Binding a bacterial MarR-type domain with a helical miniprotein

The surface this binder covers is a long, mostly helical face of a bacterial HTH MarR-type domain-containing protein, where aromatic and aliphatic side chains lie among polar and charged ones. The binder has 90 residues in three helices. All structures and binding effects described here come from computation rather than experiment.

Target sequence: MLQKPVLYLSYYFKQHRQEYYEHLQAVRDTGNWEAWVVFFLQGIIDVSGQATDTARRILVLREEHRHAITETLGRTVGNGHRVLDYLYENPIVSVKEVQRLIGTTYPAANNLVGRLQACGILEEITGQVRHRRFAYQSYIRLFHDDEAEGRT

Starting binder sequence: SLEKLFFKKLDQLEDLFKEMIKDFSDSDKKEIEKNFSQLITSVKDFFKAVKKGPDGGDMFKAFKELTKIVTEFLDKLIEKLIESAIKKKN

Here is the predicted structure of the unmutated complex.
């Protein structure tokens, strides 16, 4: 299971493998390595552009959610920031993980998770009453490719 | 021509590279810029070899090696860029 979403060139070409293999076949059929190298460079450019844009969107998201924590968590603001910082490396958590992270009781950690849900940071992704898991969905979505205009 | 397009895309990549590292420390920039320059040289050398035509029948092997080097460099650079954005302070 992926613990943090990242952008990689190898992952990019796996997501675009049909086009990748079509260019490889053209090399085999006609020996046109020049077109292949140009295609490969375009992939590098596209991934680099995506990473730059994702980094900027992360900055915006981080500022928005740090602000939300500051405005809504009162005395628990420090623990809210600790959880938020942890979520960038571990975007799916349980209440027990939060409890361990902030060094508190289970009811207090459960309350903090509830407050982070209320301000739009965490979202429960399980349908079960036991082993509840919560995801930083707005962060995870920054790495989804639903709008891949000009990337292939 | 494909050669002109190749160099145009190299220019685009160099511009993007400068933007990617603009907020890195001076020491990180110096190291990364050196590694990027060596990588660009390798890509140019491969393109020159391709233009001369396939000799020895191992052009796919040479390209796989180049792809690995480029992939490892860019994945590391991108990881550092994302980490920098996550840890940036106001």
């Amino acid at each position: 299971m992926l613990q943090k979403p990242v952008l990689y060139l190898s992952y990019y070409f796996k997501q675009h493998r049909q086009e990748y293999y079509e260019h490889l076949q053209a090399v085999r059929d006609t020996g046109n390595w020049e077109a292949w190298v140009v295609f490969f460079l375009q992939g590098i450019i596209d991934v680099s552009g995506q990473a730059t844009d994702t980094a900027r969107r992360i900055l915006v998201l981080r500022e928005e959610h740090r602000h939300a924590i500051t405005e809504t968590l009162g005395r628990t603001v420090g623990n809210g920031h600790r959880v938020l910082d942890y979520l960038y490396e571990n975007p799916i958590v349980s209440v027990k993980e939060v409890q361990r992270l902030i060094g508190t009781t289970y009811p207090a950690a459960n309350n903090l998770v509830g407050r982070l849900q209320a301000c739009g940071i965490l979202e429960e992704i399980t349908g079960q009453v036991r082993h509840r898991r919560f995801a930083y969905q707005s962060y995870i979505r920054l790495f989804h490719d639903d709008e891949a205009e000009g990337r292939t | 021509s494909l050669e002109k397009l190749f160099f145009k895309k190299l220019d685009q990549l160099e511009d993007l590279f400068k933007e990617m590292i603009k907020d890195f420390s001076d020491s990180d920039k110096k190291e990364i810029e050196k590694n990027f320059s060596q990588l660009i040289t390798s890509v140019k050398d491969f393109f020159k070899a391709v233009k001369k035509g396939p000799d020895g029948g191992d052009m796919f092997k040479a390209f796989k090696e180049l792809t690995k080097i480029v992939t490892e460099f860019l994945d590391k650079l991108i990881e550092k860029l994302i980490e920098s954005a996550i840890k940036k302070k106001n």

Each variant makes one change to the binder and is compared with the baseline, the best design so far, which at first is the starting binder.

Binder F63, in helix 3, lies against target W33 and W36. What does F63→Q do?

Result: The variant is predicted to bind better and becomes the baseline. Glutamine keeps both tryptophan contacts, while binder F46 gains contact with target W36 and binder L66 with target F40. A slimmer, more flexible side chain may let these neighbors settle closer.

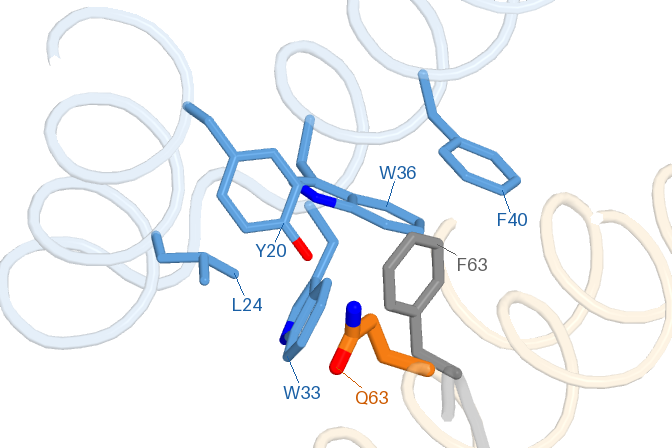
F63→Q near target Y20, W33 and W36, with the old side chain in gray, the new one in orange and target residues in blue. Each close-up shows one of several predicted models, with close polar atoms joined by dashes; only those that persist from model to model count as bonds in the text.

Binder L66, a turn further along helix 3, now touches target F40. How does L66→Y fare?

Result: Computed binding is about the same, so leucine stays. Tyrosine finds no lasting partner on the target, and a few contacts shift elsewhere. The leucine contact seems to be dispensable, or else those shifts make up for it.

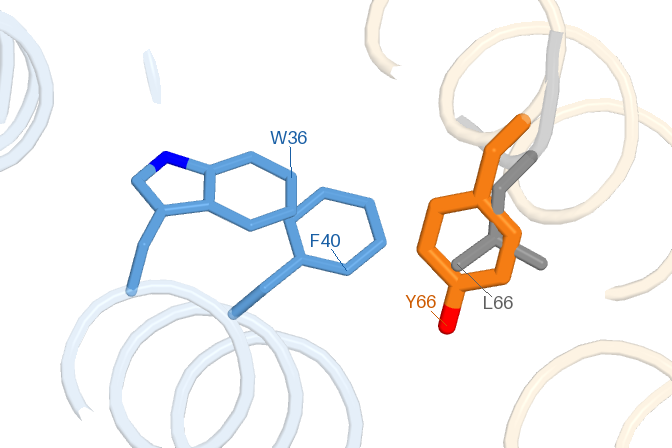
L66→Y beside target W36 and F40.

At the start of helix 1, binder L2 rests against target E34 and A35. What follows from L2→R?

Result: This change is predicted to boost binding, and R2 joins Q63 in the baseline. Arginine keeps only the E34 contact. Its positive charge plausibly suits that acidic neighbor, although no salt bridge is seen. Further away, binder L74, I78 and I82 gain contacts with target V47, Y8 and L7, respectively, and I82 leaves target F143.

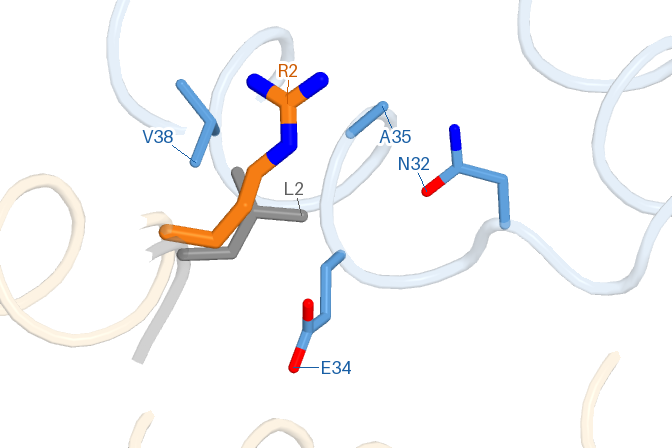
L2→R with target N32, E34, A35 and V38.

Binder L10, in helix 1, meets target L41. What is the effect of L10→Q?

Result: Computed binding goes down, and the change is dropped. Glutamine only grazes L41, and binder I78 loses target Y8. A polar amide is probably a poor neighbor for the target's nonpolar leucine.

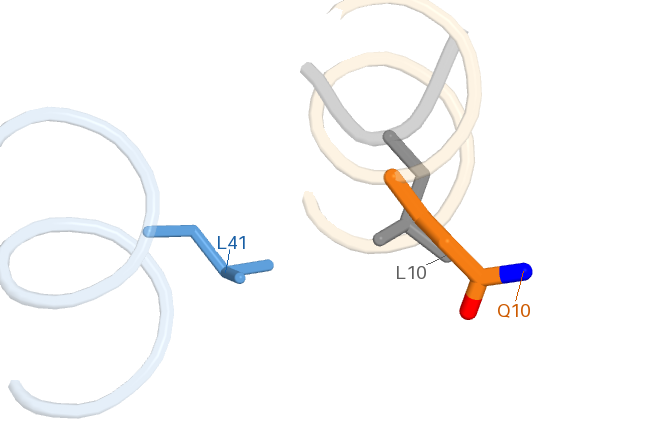
L10→Q next to target L41.

Also in helix 1, binder L16 touches target I45 and S48. What happens with L16→V?

Result: Predicted binding is essentially unchanged, and the baseline stands. The shorter valine still reaches S48 but not I45. Binder K9 and Q12 also touch I45 in the baseline, which may be why this contact can be spared.

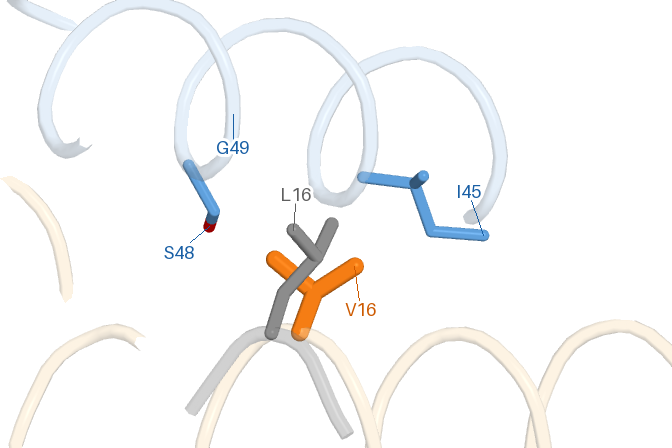
L16→V alongside target I45, S48 and G49.

Binder L13, in the middle of helix 1, sits against target I44. How does L13→F compare?

Result: The two are predicted to bind about equally, so leucine is kept. Phenylalanine maintains the I44 contact, while binder L10 loses target L41. There appears to be room for a ring, but no net gain from it.

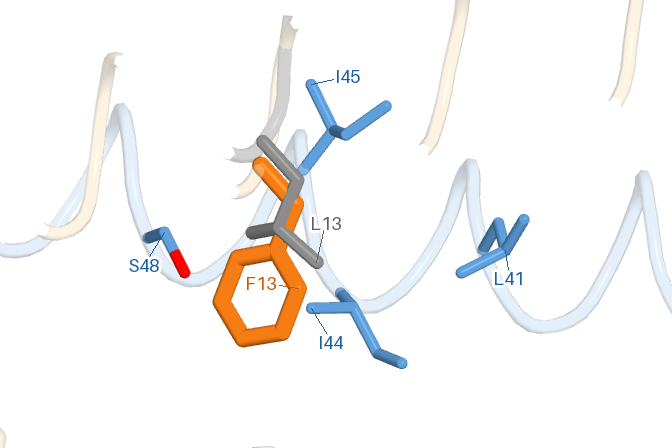
L13→F among target L41, I44, I45 and S48.

Binder K9, in helix 1, lies along target L41 and I45 and hydrogen-bonds to target Q42. What does K9→I do?

Result: The variant is predicted to bind worse and is set aside. Isoleucine touches target V38 and L41 but loses I45 and the hydrogen bond. Lysine probably suits this spot because its long carbon chain covers nonpolar surface while its amino group reaches a polar partner.

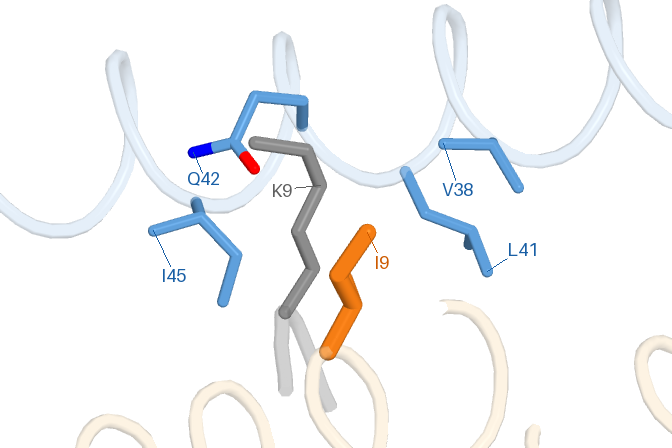
K9→I with target V38, L41, Q42 and I45.

Late in helix 3, binder L81 covers target A51 and A55. What comes of L81→Q?

Result: The change is predicted to diminish binding, so L81 remains. Glutamine keeps A55 and forms a hydrogen bond to target T52, but gives up A51. The new bond apparently does not repay the loss of a nonpolar cover over the alanines.

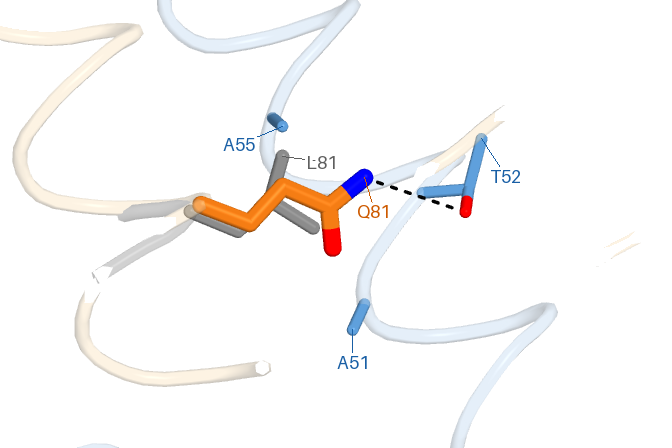
L81→Q near target A51, T52 and A55.

Binder V50, in helix 2, contacts target W33. How does V50→W fare?

Result: Computed binding goes down, and valine is retained. Tryptophan touches both W33 and target E34, yet distant binder residues L74, I78 and I82 lose contacts with target V47, Y8 and L7, respectively. The bulky ring may shift the whole binder enough to loosen its other end.

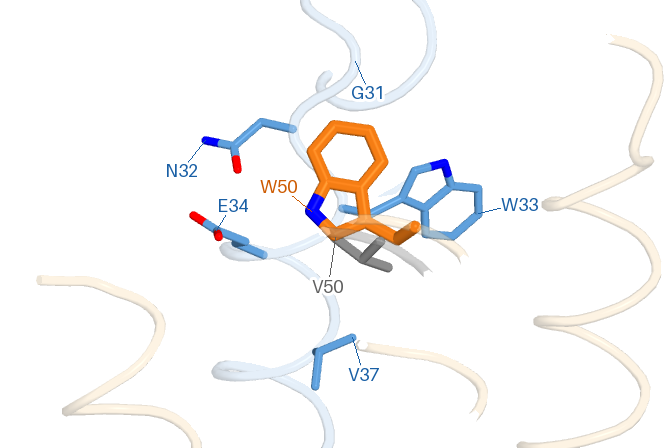
V50→W beside target W33, E34 and V37.

Binder K9 in helix 1 still has its contacts with target L41 and I45 and its hydrogen bond to target Q42. What about K9→V?

Result: This variant is predicted to bind worse, so lysine stays. Valine reaches only L41, and a new contact between binder V43 and that same leucine does not compensate. As with isoleucine, a branched side chain seems to lack the reach and polar tip that serve this position.

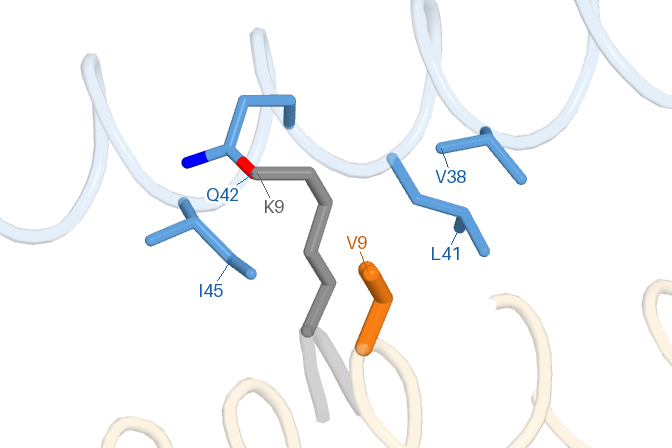
K9→V with target V38, L41, Q42 and I45.

In helix 3, binder L74 nestles among target L9, I44 and V47. What is the effect of L74→Q?

Result: Computed binding holds roughly steady, and the baseline is unchanged. Glutamine trades those nonpolar contacts for one with target Y8 and a hydrogen bond to the backbone of target L9. Binder D75 also gains a hydrogen bond to Y8, while some other helix 3 contacts disappear. The gains and losses may simply cancel.

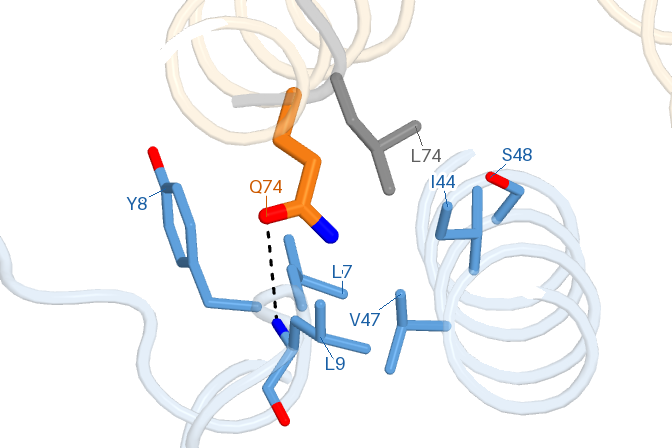
L74→Q among target Y8, L9, I44 and V47.

In the current baseline, binder Q63 of helix 3 touches target W33 and W36 and also hydrogen-bonds to target Y20. What happens with Q63→G?

Result: The variant is predicted to bind far worse and is rejected. Glycine loses the hydrogen bond and hardly reaches target L24 and W36, and binder F60 loses target V27. Removing the side chain probably leaves a gap beside the tryptophans, and glycine may also make the helix less stable.

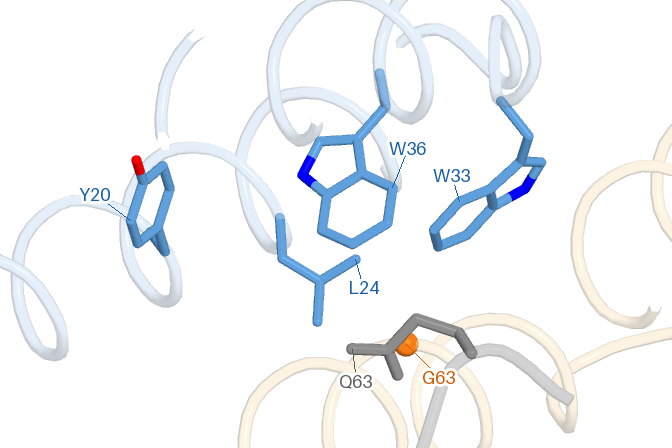
Q63→G with target Y20, L24, W33 and W36.

Binder D75, in helix 3, touches target Y8 and hydrogen-bonds to the backbone of target L9 and to target S10. How does D75→N compare?

Result: Computed binding goes down, so aspartate is kept. Asparagine holds no consistent contact with the target, and binder T71, I78 and L81 each lose a contact too. Despite the similar shapes, a charged carboxylate probably accepts hydrogen bonds from backbone and serine donors better than a neutral amide does.

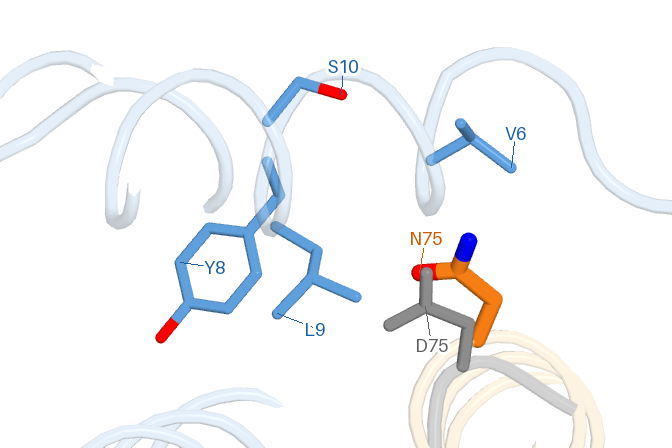
D75→N near target Y8, L9 and S10.

Binder I78, in helix 3, fits against target L7, Y8 and A51. What does I78→L do?

Result: The change is predicted to diminish binding sharply and is discarded. Leucine keeps only A51, and binder L74 loses target L9 and V47. The two isomers are about equally hydrophobic, so the likely cause is shape: isoleucine branches nearer the backbone, which seems to suit this niche.

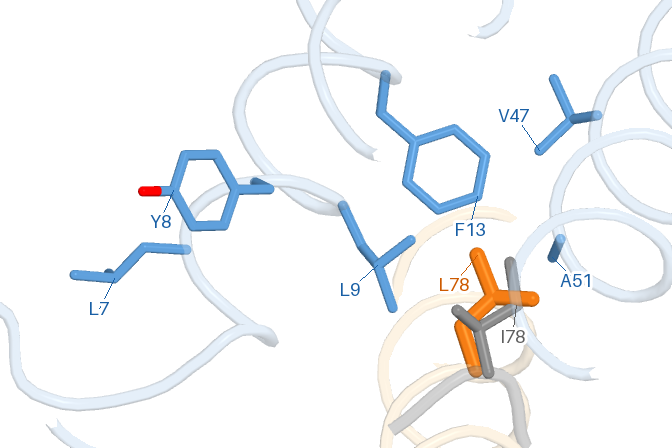
I78→L among target L7, Y8, V47 and A51.

Binder Q63 in helix 3 remains against target W33 and W36, hydrogen-bonded to target Y20. What follows from Q63→E?

Result: Computed binding goes down steeply, and glutamine stays. Glutamate keeps both tryptophan contacts but loses the Y20 bond, and binder D75 loses its bond to the backbone of target L9. With size nearly unchanged, the likely problem is a negative charge tucked among aromatic rings, a cost that neither glutamine nor phenylalanine carries.

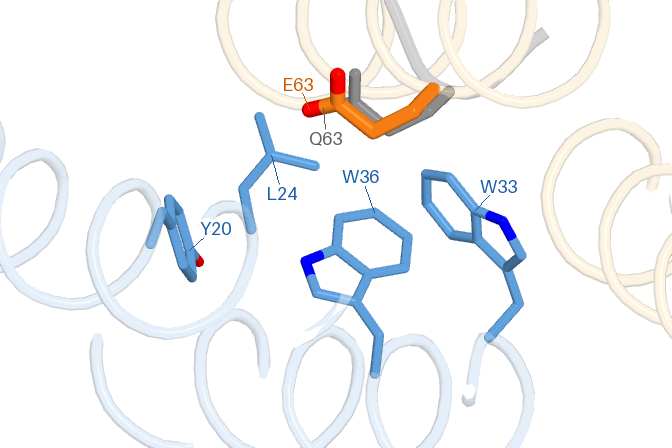
Q63→E with target Y20, L24, W33 and W36.

Early in helix 3, binder F60 touches target V27, R28 and W33. How does F60→Y fare?

Result: Predicted binding is much the same, so phenylalanine remains. Tyrosine keeps V27 and W33 but not R28. The shared ring probably does the useful work, and the added hydroxyl forms no hydrogen bond to the target.

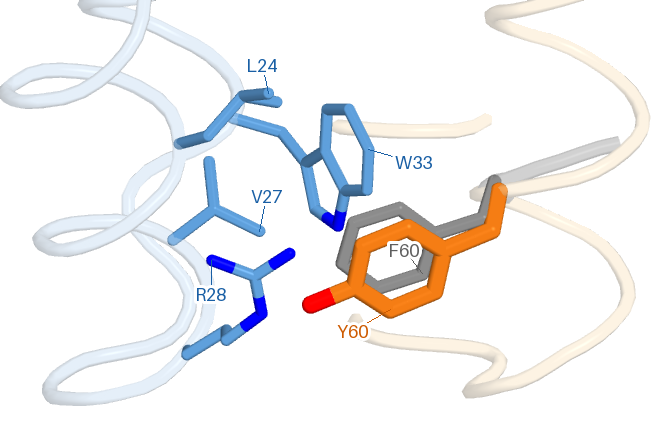
F60→Y beside target V27, R28 and W33.

Binder I82, toward the end of helix 3, contacts target L7, A55 and I58. What is the effect of I82→P?

Result: The variant is predicted to bind worse and is not carried forward. Proline keeps I58 but exchanges L7 and A55 for target K4 and F143. Binder Q63 loses its bond to target Y20, and binder L74 loses target I44. Proline cannot donate a backbone hydrogen bond, so it may distort the helix that carries these residues.

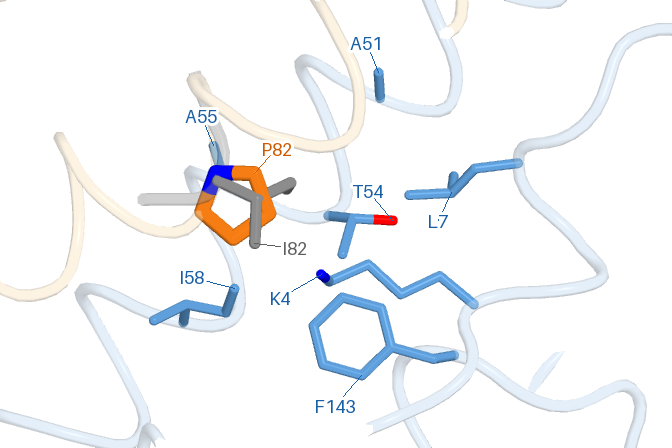
I82→P with target K4, L7, A55, I58 and F143.

The best design overall combines F63→Q and L2→R. It is predicted to bind far better than the starting binder, and its interface is modelled with confidence.

Final binder sequence: SREKLFFKKLDQLEDLFKEMIKDFSDSDKKEIEKNFSQLITSVKDFFKAVKKGPDGGDMFKAQKELTKIVTEFLDKLIEKLIESAIKKKN

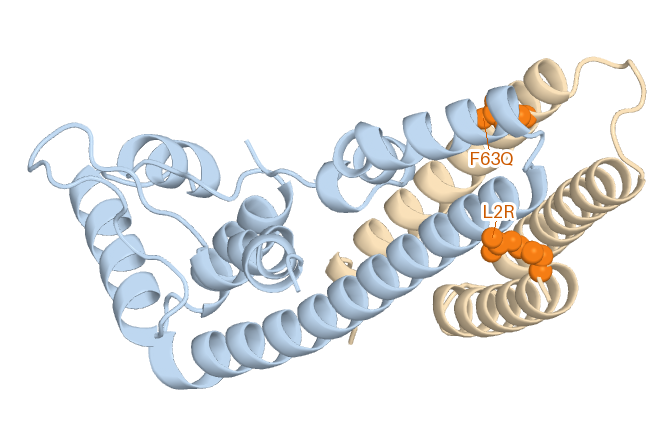
The whole final complex, with the target in pale blue, the binder in pale orange and the side chains that differ from the start as orange spheres.

On this target, the predictions favor a largely nonpolar interface with a few well-placed polar groups. In binder helix 3, they favor neutral glutamine at 63 among target Y20, W33 and W36, aspartate at 75 for the target's L9 backbone and S10, and isoleucine at 78 against target L7, Y8 and A51. Leucine at 81 and isoleucine at 82 extend the nonpolar cover to target A55 and I58. In binder helix 1, they favor arginine at 2 near target E34, lysine at 9 reaching target Q42, and leucine at 10 beside target L41. In helix 2, the compact valine at 50 suits target W33.

Binder positions 13, 16, 60, 66 and 74 each tolerate the one alternative tried, without predicted gain. The computed results argue most strongly against glycine or glutamate at 63 and leucine at 78. They also disfavor isoleucine or valine at 9, glutamine at 10 or 81, tryptophan at 50, asparagine at 75 and proline at 82.